# Side-chain requirements of a minibinder against archaeal Spt5

The site on archaeal transcription elongation factor Spt5 posed a mixed chemical problem. It combined an exposed strand edge, offering backbone hydrogen bonds, with hydrophobic side chains surrounded by charges of both signs. A binder had to cover the nonpolar surface while accommodating these polar groups.

Target sequence: MIFTVRTTVGREKTAIDSINVKVGGTSGPIKAVMSPAELKGYIFVEGDDEESIVEELRSVPHVKGLIRKPVDIEQLESFFTQKIEVVTFKEGDLVEVIGGPFKKEKAKVTRINDQKGEAKVELVDATVPIPITIKLDLLKKINN

Starting 67-residue minibinder: QKPIYLFKDETNKKFKKIIKLLDEFYAGKLRVAFRDEEVLKESKIGKKLIKKAIKKYKKVEELLYFN

Here is the predicted structure of the unmutated complex.
């Protein structure tokens, strides 16, 4: 079960650290504690049940109280979503090289190696089909 | 101290690499402490945190489930 817990604004990290010290042993009712950077004065506590979490938090510094309405994990979805745009490439995509010696060149992706973070590409304007291996961070997708 | 960590268990080198990748993925926007490795894999917060990271870092899935 997940509950919202009120903290002193600006003391969210300190509250988590104090919970960690009190939990000391690894068998307590609190499983996880989460503090989103964009949400001040509140943390989320996952544990066995409301009563056991409340008891564990009773003397923790900077904890002001528990909101008794359980939180569904799907309500927290936005906190797990990166705001950084995630770019995925596939074979056949048209891309532009944005760094390195081939900067500004347009190419077609021929193979992707996600584990190395690399792609093999062939320059669109080249008369010789020489494959070039480029890091995905240096590619920008073009959808014309 | 890293934003994403286990309360007291940092002995597994492969698990330390998983934590590092999660920290990189969330870029300090989310501070989370887990009781232990089992809770990271089985808790609602832990499962969600891993699931989102796996979409970008397939290495996280490999380290968690195949080693």

All structures were modelled, and the effect of each mutation was inferred from those models rather than measured. The binder's second strand paired with the target's edge between Lys31 and Ala37, and its first and third helices met target Phe80. Mutations were always in the binder, and each variant was compared with the reference, the best design up to that point.

## 1. Lys44→Glu

Lys44, in the third helix, lay against target Ile2, Glu46 and Ile73. Reversing its charge was predicted to be neutral, and the reference stood. Glutamate lost Ile2 but kept the other contacts, including a backbone hydrogen bond to target Glu46 that probably needed no particular side chain.

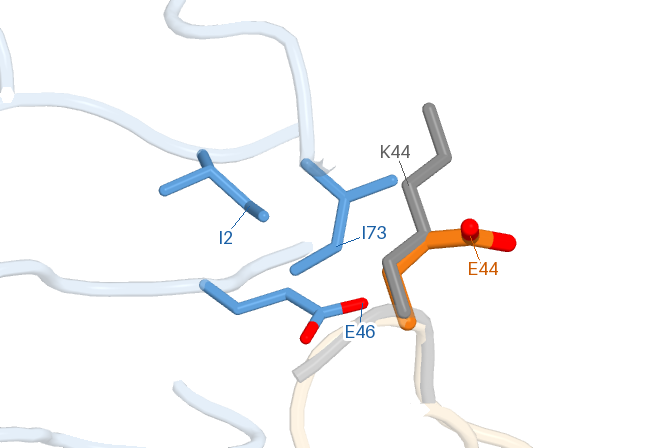
Lys44→Glu near target Ile2, Glu46 and Ile73, with the old side chain gray, the new one orange and target residues blue. These views use one predicted model apiece and draw its polar contacts as dashes; only those that persist from model to model count as bonds in the text.

## 2. Tyr5→Glu, Phe34→Asn and Lys58→Met

Tyr5, in the first strand, hydrogen-bonded to target Asp17 and Asn20. Phe34, in the second, rested on target Ala32, while Lys58, in the fourth helix, had no lasting target contact. The calculation strongly disfavored the combination. No reliable binding arrangement emerged, so neither the acid introduced at position 5 nor the lost phenyl ring could be singled out.

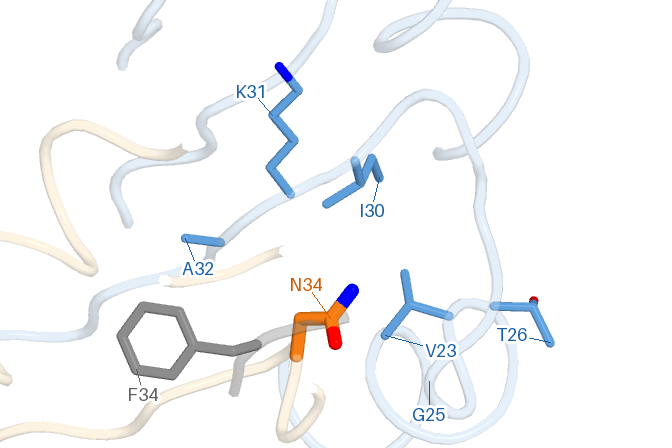
Phe34→Asn, with target Val23, Ile30, Lys31 and Ala32.

## 3. Tyr5→Arg and Lys29→Arg

Tyr5 engaged target Asp17 and Asn20, and the loop residue Lys29 paired through its backbone with target Ala37. These mutations were predicted to improve binding, and the variant became the reference. Arg5 formed a salt bridge with target Asp17. Arg29 kept its pairing, hydrogen-bonded to the backbone of target Thr81 and touched Gln82. Either arginine could have contributed.

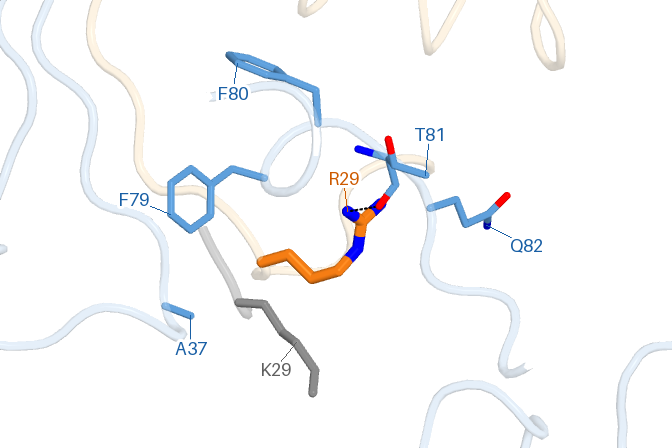
Lys29→Arg, with target Ala37, Thr81 and Gln82.

## 4. Lys8→Asp and Lys52→Glu

The loop residue Lys8 lay on target Gly24 and Gly25. Lys52, in the third helix, formed a salt bridge with target Glu77 and touched Phe80. The pair was predicted to destabilize the complex severely and was discarded. Asp8 left the target, and Glu52 faced a like charge. Arg5 also lost its salt bridge and binder Phe7 its packing on target Asn20 and Val23, suggesting a disturbance of the binder's N-terminal segment.

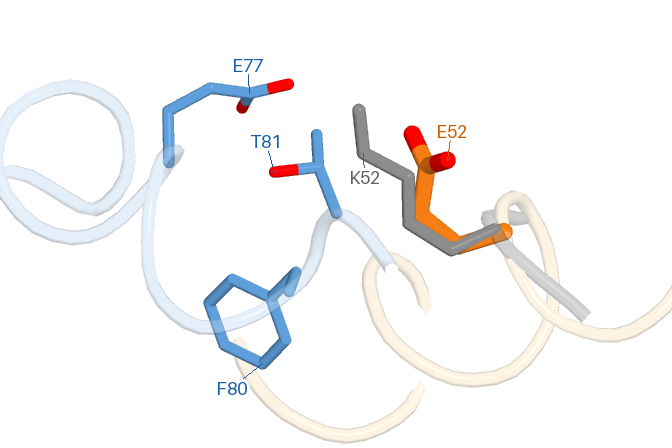
Lys52→Glu, with target Glu77, Phe80 and Thr81.

## 5. Val32→Ala

Val32, in the pairing strand, contacted target Met34. Its truncation was computed to be neutral and was not retained. Alanine still reached that methionine, so valine's branching appeared dispensable, although binder Leu30 lost contact with target Met34 and Pro36.

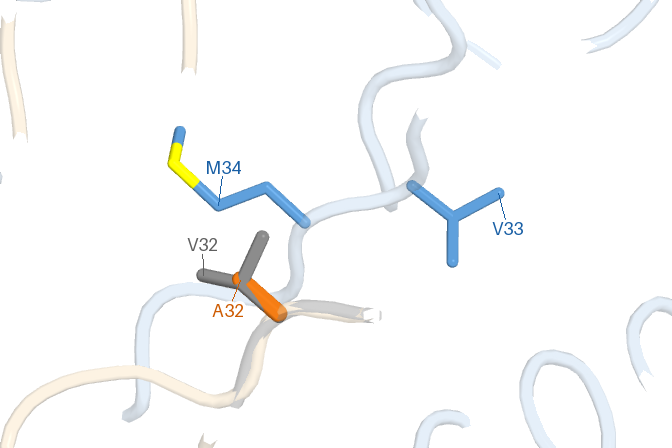
Val32→Ala, with target Val33 and Met34.

## 6. Arg5→Leu

Arg5 supplied the salt bridge to target Asp17. Leucine was predicted to impair binding, leaving the reference in place. It made no persistent target contact, and although binder Arg31 took over the aspartate, this apparently did not compensate. The result argued for a long, cationic side chain at position 5.

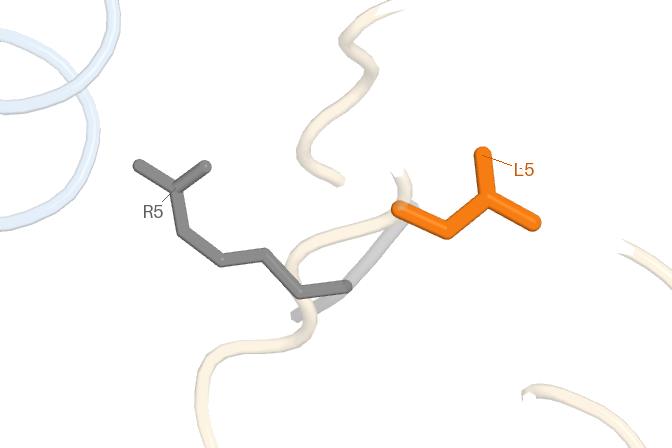
Arg5→Leu, with the old binder superposed on the new pose and no target residue near enough to draw.

## 7. Lys48→Glu

Lys48, in the third helix, lay across target Ile73 and Phe80 and formed salt bridges with Glu74 and Glu77. The calculation was essentially indifferent to the reversal, and lysine stayed. Glutamate preserved the packing while sitting near target Glu77, implying that the aliphatic stem mattered more than the charge.

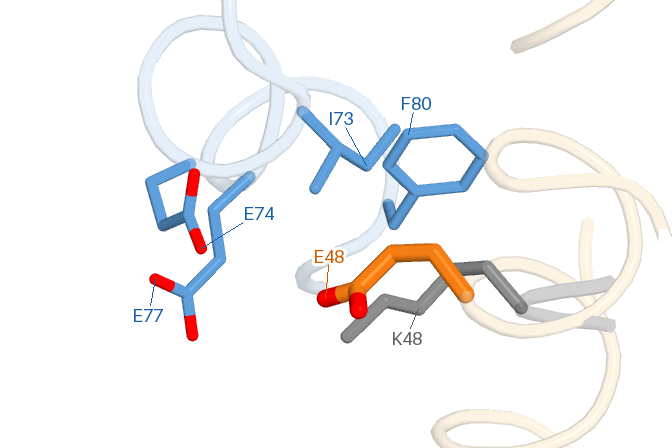
Lys48→Glu, with target Ile73, Glu74, Glu77 and Phe80.

## 8. Gln1→Leu, Lys8→Tyr and Tyr26→Trp

Gln1 grazed target Asp17, Lys8 lay on target Gly24 and Gly25, and Tyr26, in the first helix, met target Phe80. The variant was predicted to be highly deleterious and was dropped. Leu1 brushed target Lys13, both new aromatics kept their predecessors' partners, and binder Leu30 lost target Phe79. These modest shifts did not explain so large a penalty.

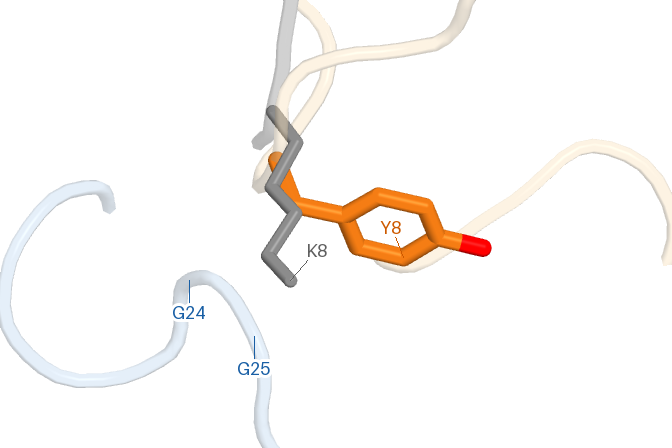
Lys8→Tyr, with target Gly24 and Gly25.

## 9. Arg35→Lys, Leu49→Met and Lys52→Glu

Arg35, just beyond the pairing strand, bound the target's Thr26–Lys31 segment. Leu49 and Lys52 touched target Phe80 from the third helix, with Lys52 also bridging to Glu77. The set was predicted to stabilize the complex and was carried forward. Lys35 added a hydrogen bond to the backbone of target Thr26, and the flexible Met49 stayed on Phe80; either might have helped. Glu52 again faced target Glu77, so its tolerance here cast suspicion on Lys8→Asp in variant 4.

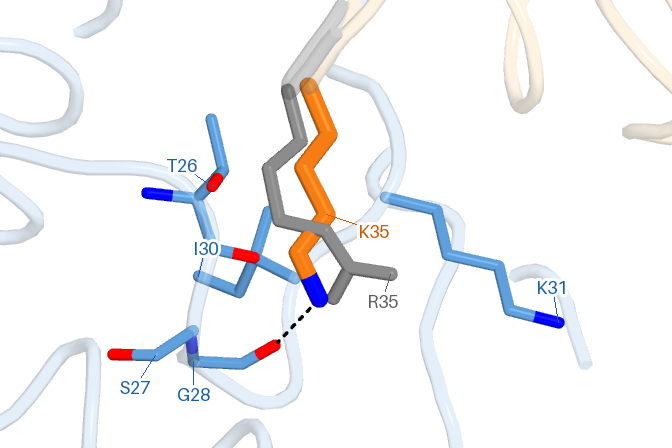
Arg35→Lys, with target Thr26, Ser27, Gly28 and Lys31.

## 10. Arg5→Glu, Leu30→Tyr and Lys48→Gln

Arg5 and Lys48 paired with target Asp17 and Glu77, respectively, while Leu30, in the second strand, nestled among target Met34, Pro36, Phe79 and Phe80. Predicted binding was greatly impaired, and the reference remained. Glu5 confronted the aspartate, Tyr30 missed Phe79, and Gln48 kept its packing without the salt bridge. Since position 48 had tolerated glutamate, the other two mutations were likelier causes.

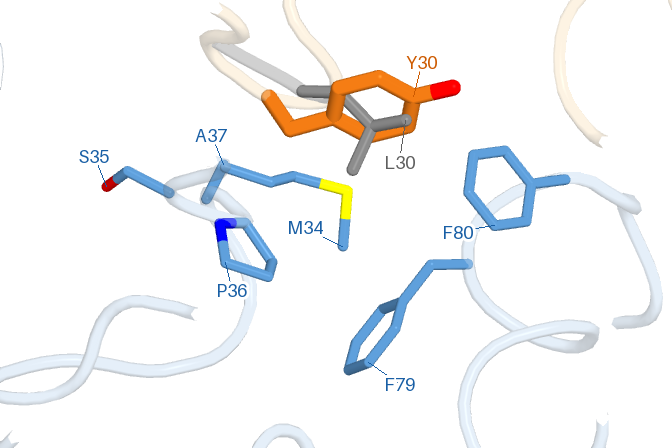
Leu30→Tyr, with target Met34, Pro36, Phe79 and Phe80.

## 11. Phe7→Trp, Glu52→Val and Lys56→Leu

The loop residue Phe7 lay on target Asn20, Val23 and Ile30. In the third helix, Glu52 touched target Phe80 near Glu77, and Lys56 skimmed target Gln82. The calculation disfavored the variant, which was set aside. Trp7 left Val23 and reached target Ile19, Lys31 and Val33, Val52 removed the like-charge pairing, and Leu56 remained peripheral. The larger ring may have fitted less well, but its effect was not isolated.

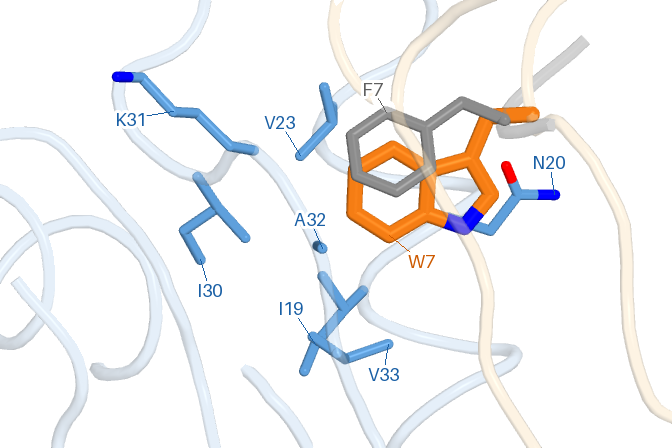
Phe7→Trp, with target Ile19, Asn20, Val23, Ile30 and Val33.

## 12. Ala27→Met, Arg31→Glu and Val32→Phe

Ala27 sat in a loop without steady target contact. Arg31 paired through its backbone with target Ser35 and lay against Lys13 and Ile16, while Val32 touched target Met34. The combination was predicted to be strongly destabilizing and was not kept. Met27 found no partner, Glu31 lost Ile16, Phe32 made only glancing contacts, and Arg5 lost its salt bridge. A bulky ring within the pairing strand may have shifted the interface.

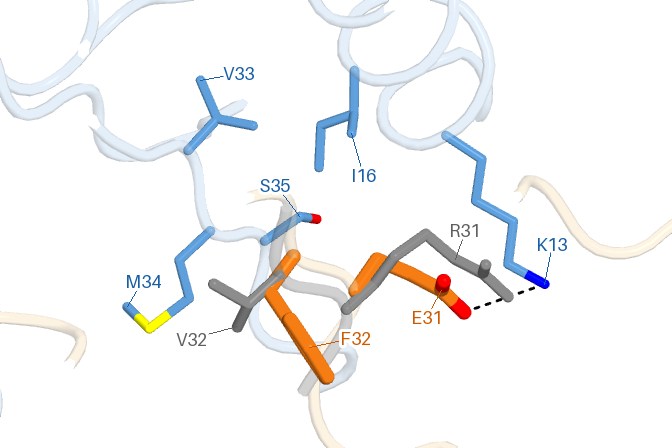
Arg31→Glu and Val32→Phe, with target Lys13, Ile16, Met34 and Ser35.

## 13. Val39→Ala

Val39, in the second helix, rested on target Lys31. Alanine was predicted to be beneficial and entered the reference. It preserved that contact, while binder Ile45 gained one with target Ala32, suggesting that the smaller side chain let the binder settle closer to the target strand.

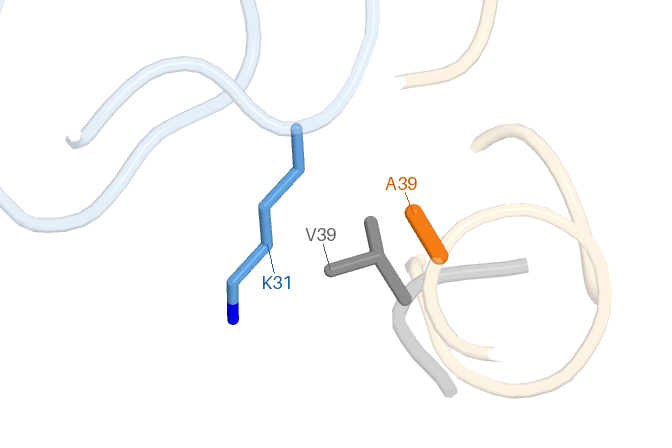
Val39→Ala, with target Lys31.

## 14. Arg31→Ile

Arg31 lay on target Ile16 and the like-charged Lys13. Isoleucine left predicted binding about unchanged and was not adopted. It kept the backbone pairing with target Ser35 and the Lys13 contact but lost Ile16, so relief of repulsion may have been offset by poorer packing.

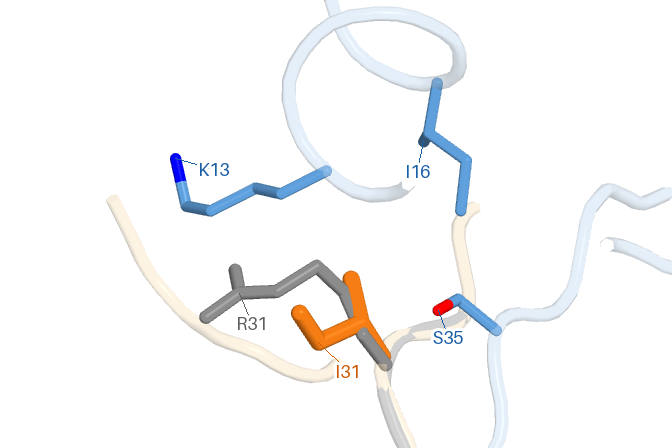
Arg31→Ile, with target Lys13, Ile16 and Ser35.

## 15. Arg5→Leu, Tyr26→Phe and Leu30→Tyr

Arg5 bonded to target Asp17 and Asn20, Tyr26 met target Phe80, and Leu30 occupied the adjoining hydrophobic patch. The variant was predicted to be severely deleterious and was rejected. Leu5 and Phe26 only brushed their partners, and Tyr30 again missed target Phe79. The penalty exceeded that of Arg5→Leu alone in an earlier reference, hinting at a further cost at position 26 or 30.

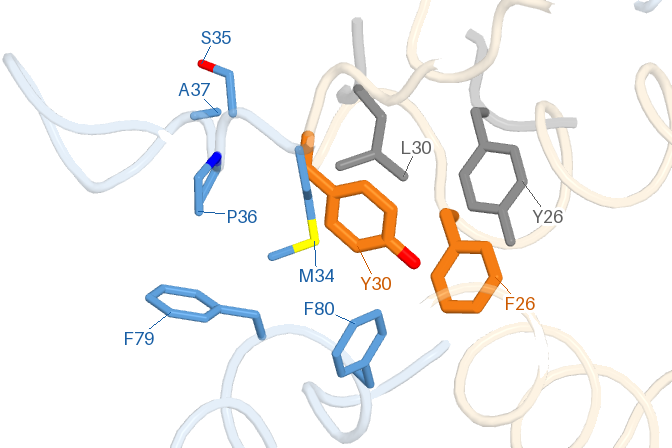
Leu30→Tyr and Tyr26→Phe, with target Met34, Pro36, Phe79 and Phe80.

## 16. Lys44→Arg and Lys48→Gln

Lys44 contacted target Ile2 and Glu46, while Lys48 lay on target Ile73 and Phe80 and bridged to Glu77. The pair was predicted to be neutral, so both lysines stayed. Arg44 additionally reached Ile73, and Gln48 kept its packing but lost the salt bridge, again suggesting that charge mattered little here.

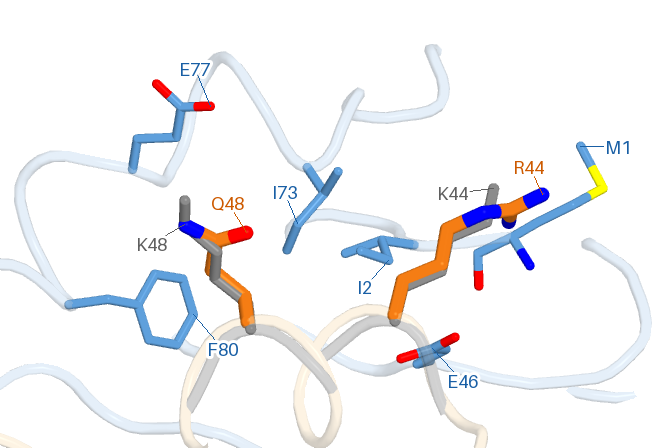
Lys44→Arg and Lys48→Gln, with target Ile2, Glu46, Ile73, Glu77 and Phe80.

## What the predictions favored

The best design was variant 13, carrying Tyr5→Arg, Lys29→Arg, Arg35→Lys, Val39→Ala, Leu49→Met and Lys52→Glu. Its interface was confidently modelled, and the calculation strongly favored it over the start.

Final sequence: QKPIRLFKDETNKKFKKIIKLLDEFYAGRLRVAFKDEEALKESKIGKKMIKEAIKKYKKVEELLYFN

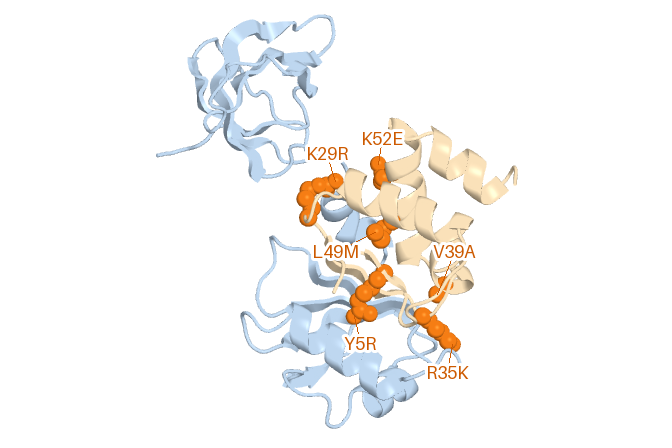
The final complex, with the target pale blue, the binder pale orange and side chains that differ from the start as orange spheres.

The predictions favored a binder whose residues 29–35 paired with the target's strand edge, flanked by nonpolar packing. Binder Tyr26, Leu30, Ile45 and Met49 gathered around target Phe80, and Phe7 covered target Val23. The clearest preferences, each supported by a single mutation, were arginine over leucine at position 5, opposite target Asp17, and alanine over valine at position 39. Arg29 and Lys35 offered hydrogen bonds to target backbone, though their benefits were not isolated. Positions 44 and 48 accepted long side chains of either charge, position 31 accepted isoleucine, and position 32 accepted alanine.

The predictions argued for avoiding an acid at position 5, replacement of Lys8 or Phe34, and larger side chains at positions 7, 26, 30 and 32, although these warnings all came from combined mutations.